# Substitutions in a minibinder against an HD domain-containing protein

The starting design is a helical minibinder of 92 residues, and the model cannot place it with any certainty on its target, an HD domain-containing protein. The structures here are computed rather than measured, so read every effect on binding as a prediction.

Target sequence: MSIKITFADVKKSQEIKTYIKQADASLAVMGYTEHSFAHTTKCAEVAGQLLKDLGYEDRDIELAKIAAYMHDIGNVINRADHAQSGAVMAFRLLEKMGMPAEDIATIITAIGNHDEKTAFPVNAVAAALIIADKTDVRRSRVRRKRTIHTDIHDRVNYAVEKADLKLDTENKTITLCLTIDTKISAVMEYFEIFIERMLLCRKATDYFGFSFKLNINGNAIM

Starting binder: EDVLEVFQRRLEKLAKTEESREEIEFIINLLKFAKEEFPEEEDDEEFRRSDRRLDKVIDKIEDAAAGGDDEAFFDAVRELVEALRRIYRRRR

Every substitution is in the binder, and each variant is made from the running best and compared with it.

## L30I

L30, in the binder's second helix, has no assignable contacts yet. With isoleucine there, the design is about as likely to bind, by the model. Its placement stays uncertain, and the start remains the running best.

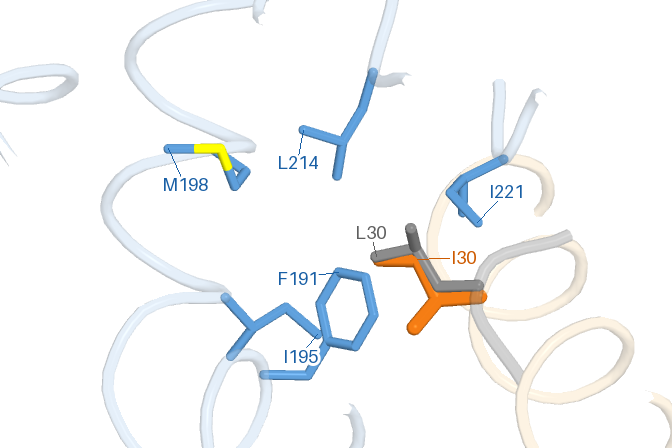
L30I near target F191, I195 and M198, with the old side chain gray, the new one orange and target residues blue. Dashes in these pictures mark polar contacts in a single prediction; a bond that most other predictions lack is treated as absent in the text.

## A34P/F38E

A34 lies in the second helix and F38 in the following loop, neither with a known partner. The result is a predicted loss, again without a reliable pose. Proline may disrupt the helix, although the new charge at 38 could also contribute.

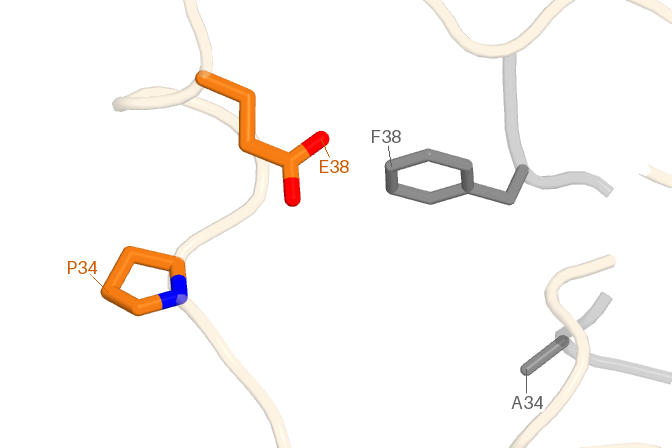
A34P/F38E, with the old binder laid onto the new pose and no target residue close enough to draw.

## E22S/F33L/A34M

These substitutions all fall in the still unplaced second helix. The modelled interaction gets weaker. No settled pose emerges, so there are no contacts to explain why.

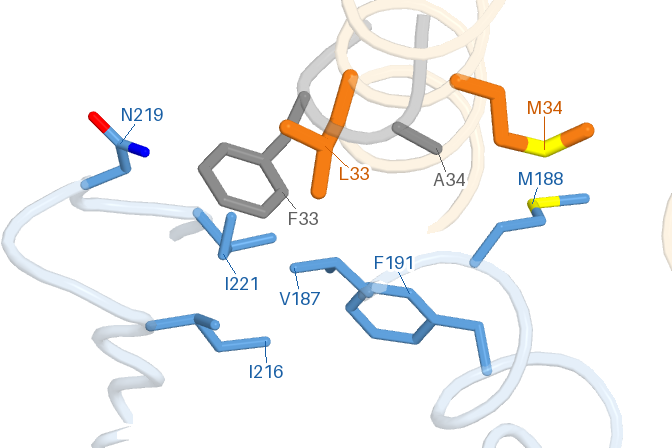
F33L and A34M near target V187, M188 and F191.

## R10Q

R10 sits in the first helix, with no defined contacts. Glutamine makes the design more likely to bind, by the model, and is carried forward. The binder now has a definite pose, with Q10 against target I195 and hydrogen-bonded to E196. A shorter, neutral side chain may fit more easily at the edge of this hydrophobic patch.

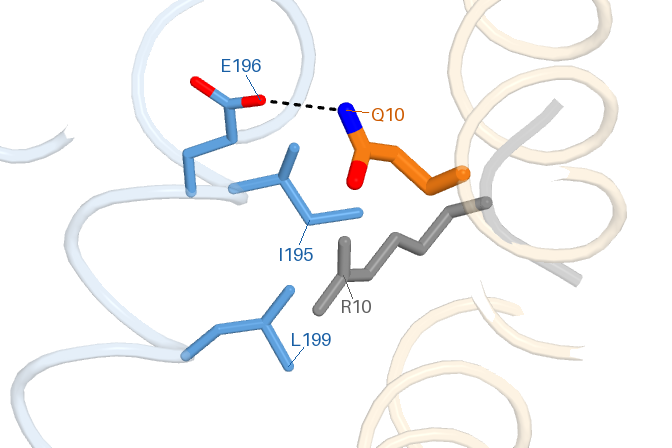
R10Q with target I195, E196 and L199.

## I27L/L30I

In the second helix, I27 touches target I195 and L199, while L30 touches F191 and I195. The modelled interface improves, and both substitutions stay. L27 keeps the same partners, I30 retains F191, and binder V6 and Q10 gain packing against I195 and E196, respectively. Moving the side-chain branches may let both helices settle more closely. L30I alone made little difference, but that was before the binder had a pose.

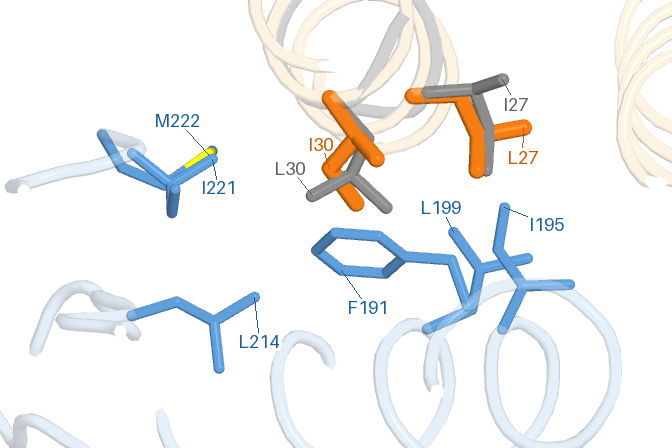
I27L/L30I with target F191, I195, L199 and neighbors.

## F7A/N29W

F7 in the first helix rests against target I195, and N29 in the second against M222. The predicted loss is large, and the pose becomes uncertain. Alanine may leave a cavity, or tryptophan may crowd the target; the pair cannot distinguish these possibilities.

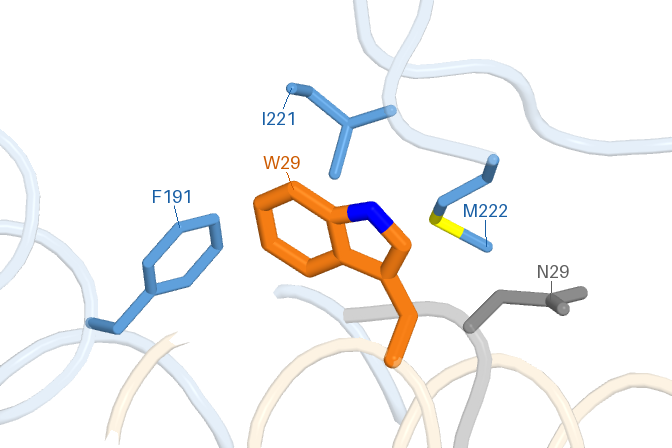
N29W near target F191, I221 and M222.

## F33W

Binder F33 lies against target V187, F191, N219 and I221. The modelled interaction is essentially unchanged, and phenylalanine stays. Tryptophan keeps the hydrophobic partners but loses N219, suggesting that this site tolerates a larger ring without rewarding it.

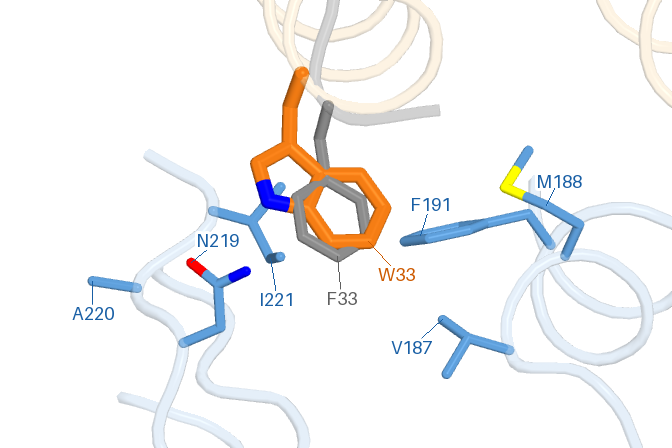
F33W with target V187, F191, N219, I221 and neighbors.

## E1N/F7Y

The binder's terminal E1 makes a backbone hydrogen bond to target E192, and F7 touches I195. This variant is less likely to bind, by the model. N1 merely rests against E192, and Y7 only grazes I195. Binder N29 gains a hydrogen bond to the I221 backbone, but V6 loses I195 and F26 loses R202. Looser packing plausibly accounts for the result, though either substitution could cause it.

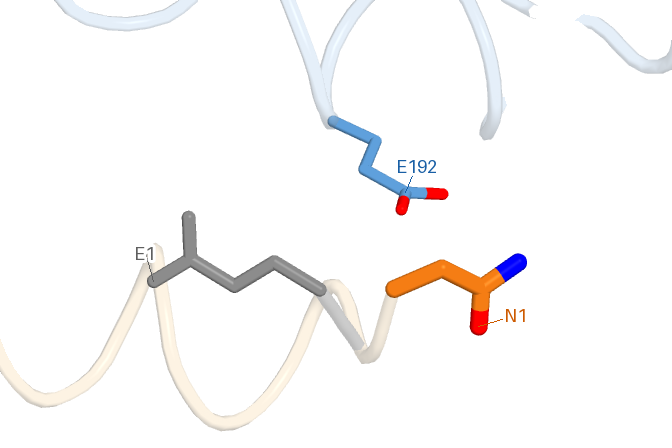
E1N beside target E192.

## V3Y

V3, early in the first helix, contacts target E192. Tyrosine brings no appreciable predicted change and is not kept. It reaches M188 instead, while binder F33 loses F191, so the new packing may simply offset the old.

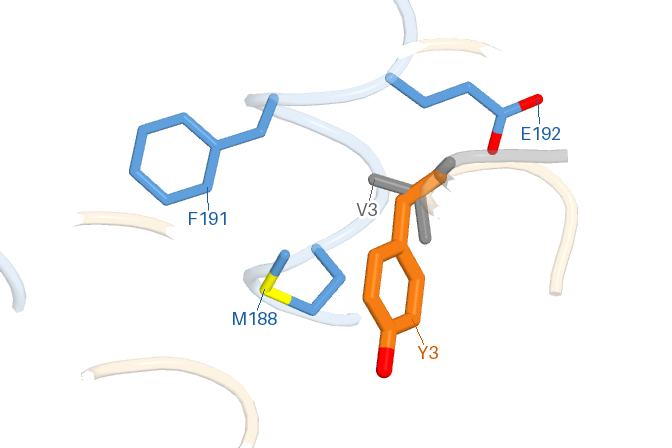
V3Y with target M188, F191 and E192.

## D2G/A34P

D2, in the binder's terminal loop, brushes target E192, while A34 sits against M188. The modelled interface deteriorates sharply, leaving no dependable pose. Proline lacks the amide hydrogen needed for helical hydrogen bonding, and both variants carrying it at 34 fare poorly. That makes it the likelier cause, although it is never tested alone.

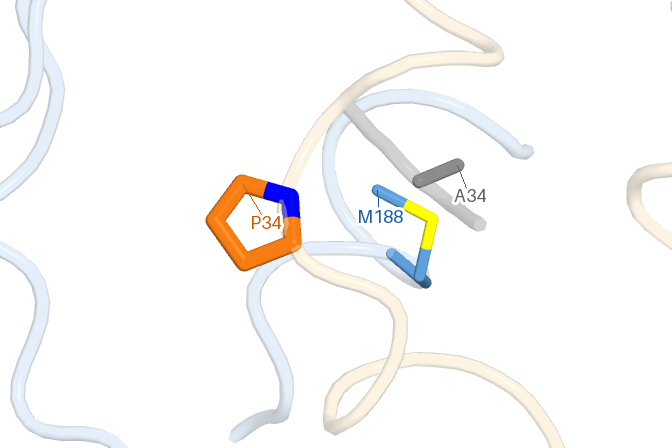
A34P near target M188, with the variant laid onto the earlier design's pose.

## E22L/E23F

In the second helix, E22 forms a salt bridge with target R202 but lies near the like-charged D206; E23 touches L199. By the model, the variant is far less likely to bind, and its placement is no longer clear. Hydrophobic side chains probably make poor partners for the charged cluster of R202, K203 and D206.

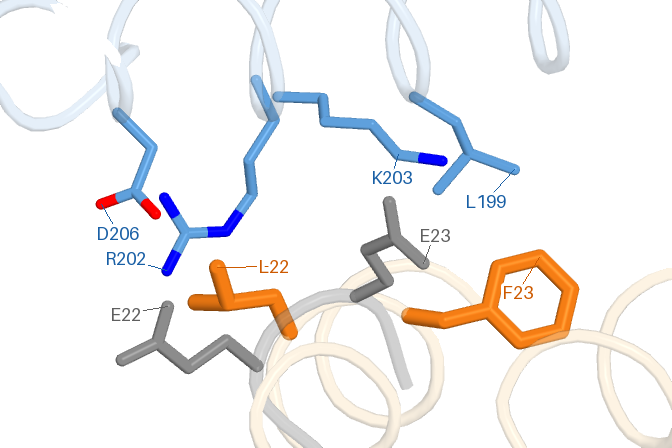
E22L/E23F near target L199, R202, K203 and D206, with the variant laid onto the earlier design's pose.

## Q10R/F26H

Binder Q10 touches and hydrogen-bonds to target E196, while F26, in the second helix, nestles against M198, R202 and F212. The modelled interaction gets much weaker, and the defined pose disappears. Restoring arginine reverses the substitution that first gave a pose, so it may be sufficient explanation. Histidine may also be too polar for its largely hydrophobic site.

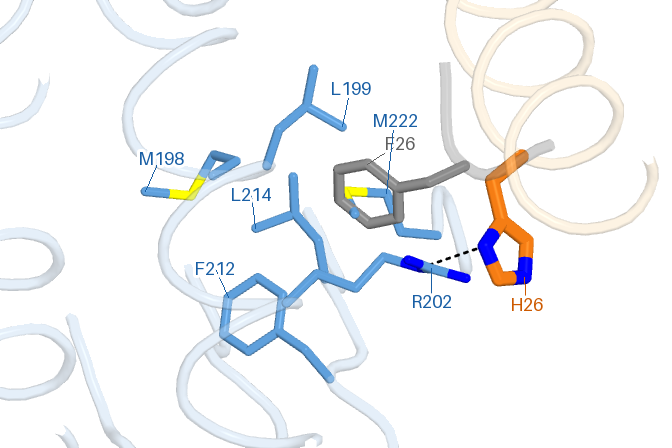
F26H near target M198, L199, R202 and F212.

## V3F/F26M

Binder V3 contacts target E192, and F26 contacts M198, R202 and F212. Together the substitutions give a predicted gain and become the running best. F3 spreads across M188, F191, E192 and I195, while M26 meets M198, L199 and M222. The hydrogen bonds from binder E1 to E192 and Q10 to E196 disappear, suggesting that broader hydrophobic coverage can outweigh them. Neither substitution can be credited separately.

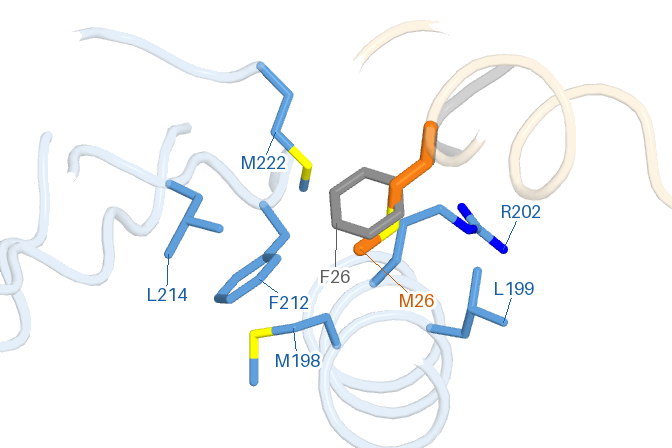
F26M with target M198, L199, R202, F212 and M222.

## F3Y/F38A

Binder F3 covers target M188, F191, E192 and I195, and the loop residue F38 also touches M188. The modelled interface deteriorates. Y3 retains only M188, A38 makes no consistent contact, and binder F33 loses M188 and F191. Binder F7 picks up M188 and Q10 regains its hydrogen bond, apparently without compensating. Tyrosine again reaches only M188, perhaps because its hydroxyl resists burial, but shrinking residue 38 may matter as much.

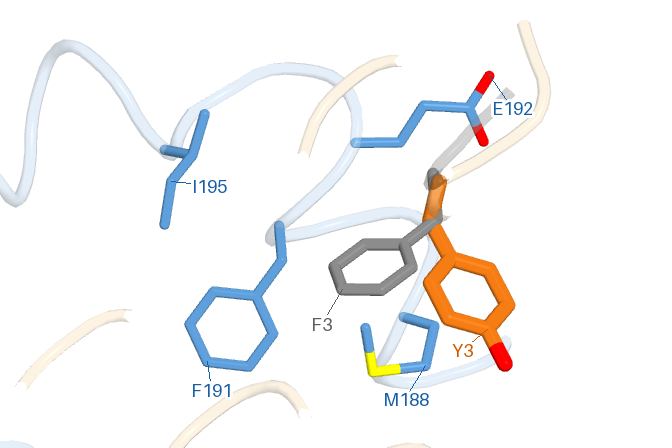
F3Y with target M188, F191, E192 and I195.

## E22K/E23D

In the running best, E22 lies against target R202, while E23 touches L199 and forms a salt bridge with R202. The modelled interaction gets stronger, and the pair is carried forward. K22 forms a salt bridge with D206, despite sitting near the positive R202. D23 keeps L199 and pairs with both R202 and K203. The likely benefit is a better match to the target's arrangement of charges.

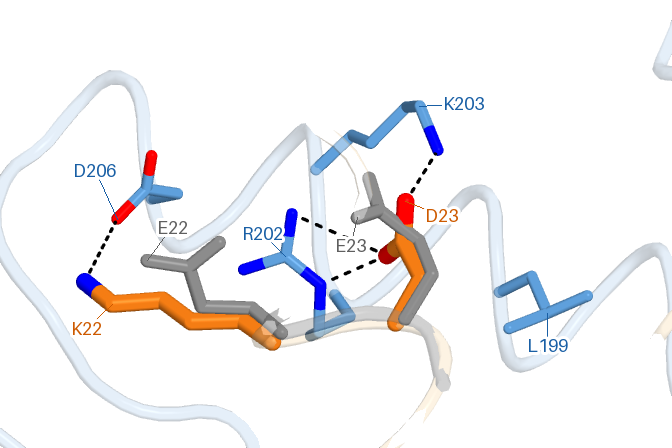
E22K/E23D with target L199, R202, K203 and D206.

## M26F/F38L/E41L

Binder M26 touches target M198, L199, R202 and M222, and F38 touches M188; E41, in the third helix, has no lasting contact. This variant is more likely to bind, by the model, and becomes the running best. F26 exchanges M222 for F212, L38 spans V187 and M188, and L41 and its neighbor E40 both reach M188. Binder F3 loses its packing against E192, F33 loses V187, and A34 loses M188. Recruiting the third helix around M188 plausibly helps, though the individual contributions are unresolved.

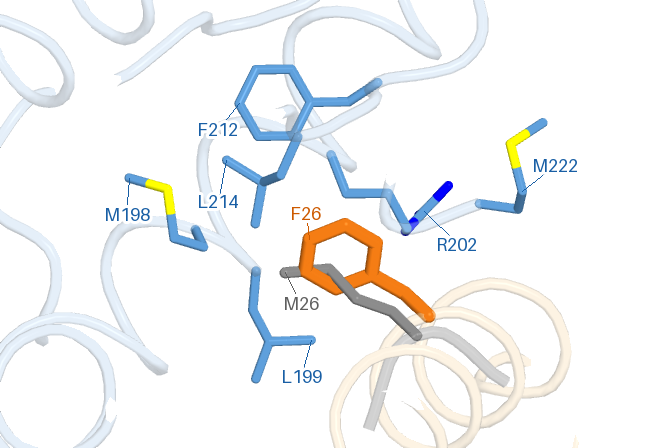
M26F with target M198, L199, R202, F212 and M222.

## The resulting design

This last variant is the overall best, with a confidently modelled interface and a large predicted gain over the start. It carries V3F/R10Q/E22K/E23D/I27L/L30I/F38L/E41L, with phenylalanine restored at 26.

Final binder: EDFLEVFQRQLEKLAKTEESRKDIEFLINILKFAKEELPELEDDEEFRRSDRRLDKVIDKIEDAAAGGDDEAFFDAVRELVEALRRIYRRRR

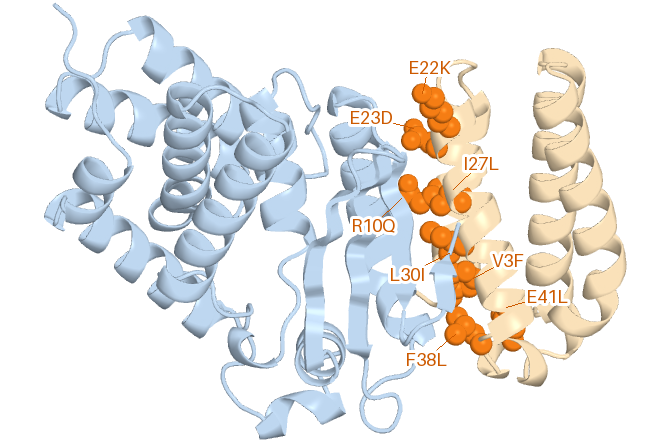
The final complex, with the target pale blue, the binder pale orange and side chains that differ from the start as orange spheres.

## What the predictions favor on this target

The predictions favor hydrophobic coverage of the target's helical surface from V187 to L199. Binder F3, L38 and L41 gather around M188, while F3, I30 and F33 meet F191. Binder V6, L27 and I30 cover I195, and L14 and L27 lie against L199. F26 reaches M198 and F212, although methionine is also accommodated there. At 33, phenylalanine is enough to reach across to N219 and I221.

At the margins, the model prefers neutral glutamine to arginine at binder position 10, where it finally rests against target L199. It also favors complementary charges: a positive residue at 22 for target D206, and a negative one at 23 for R202 and K203.

The changes to avoid, mostly inferred from combined substitutions, are proline at binder position 34, hydrophobic residues at 22 and 23, histidine at 26, and small or more polar replacements at 7 and 38. Extra bulk alone, as with V3Y or F33W, brings no predicted benefit.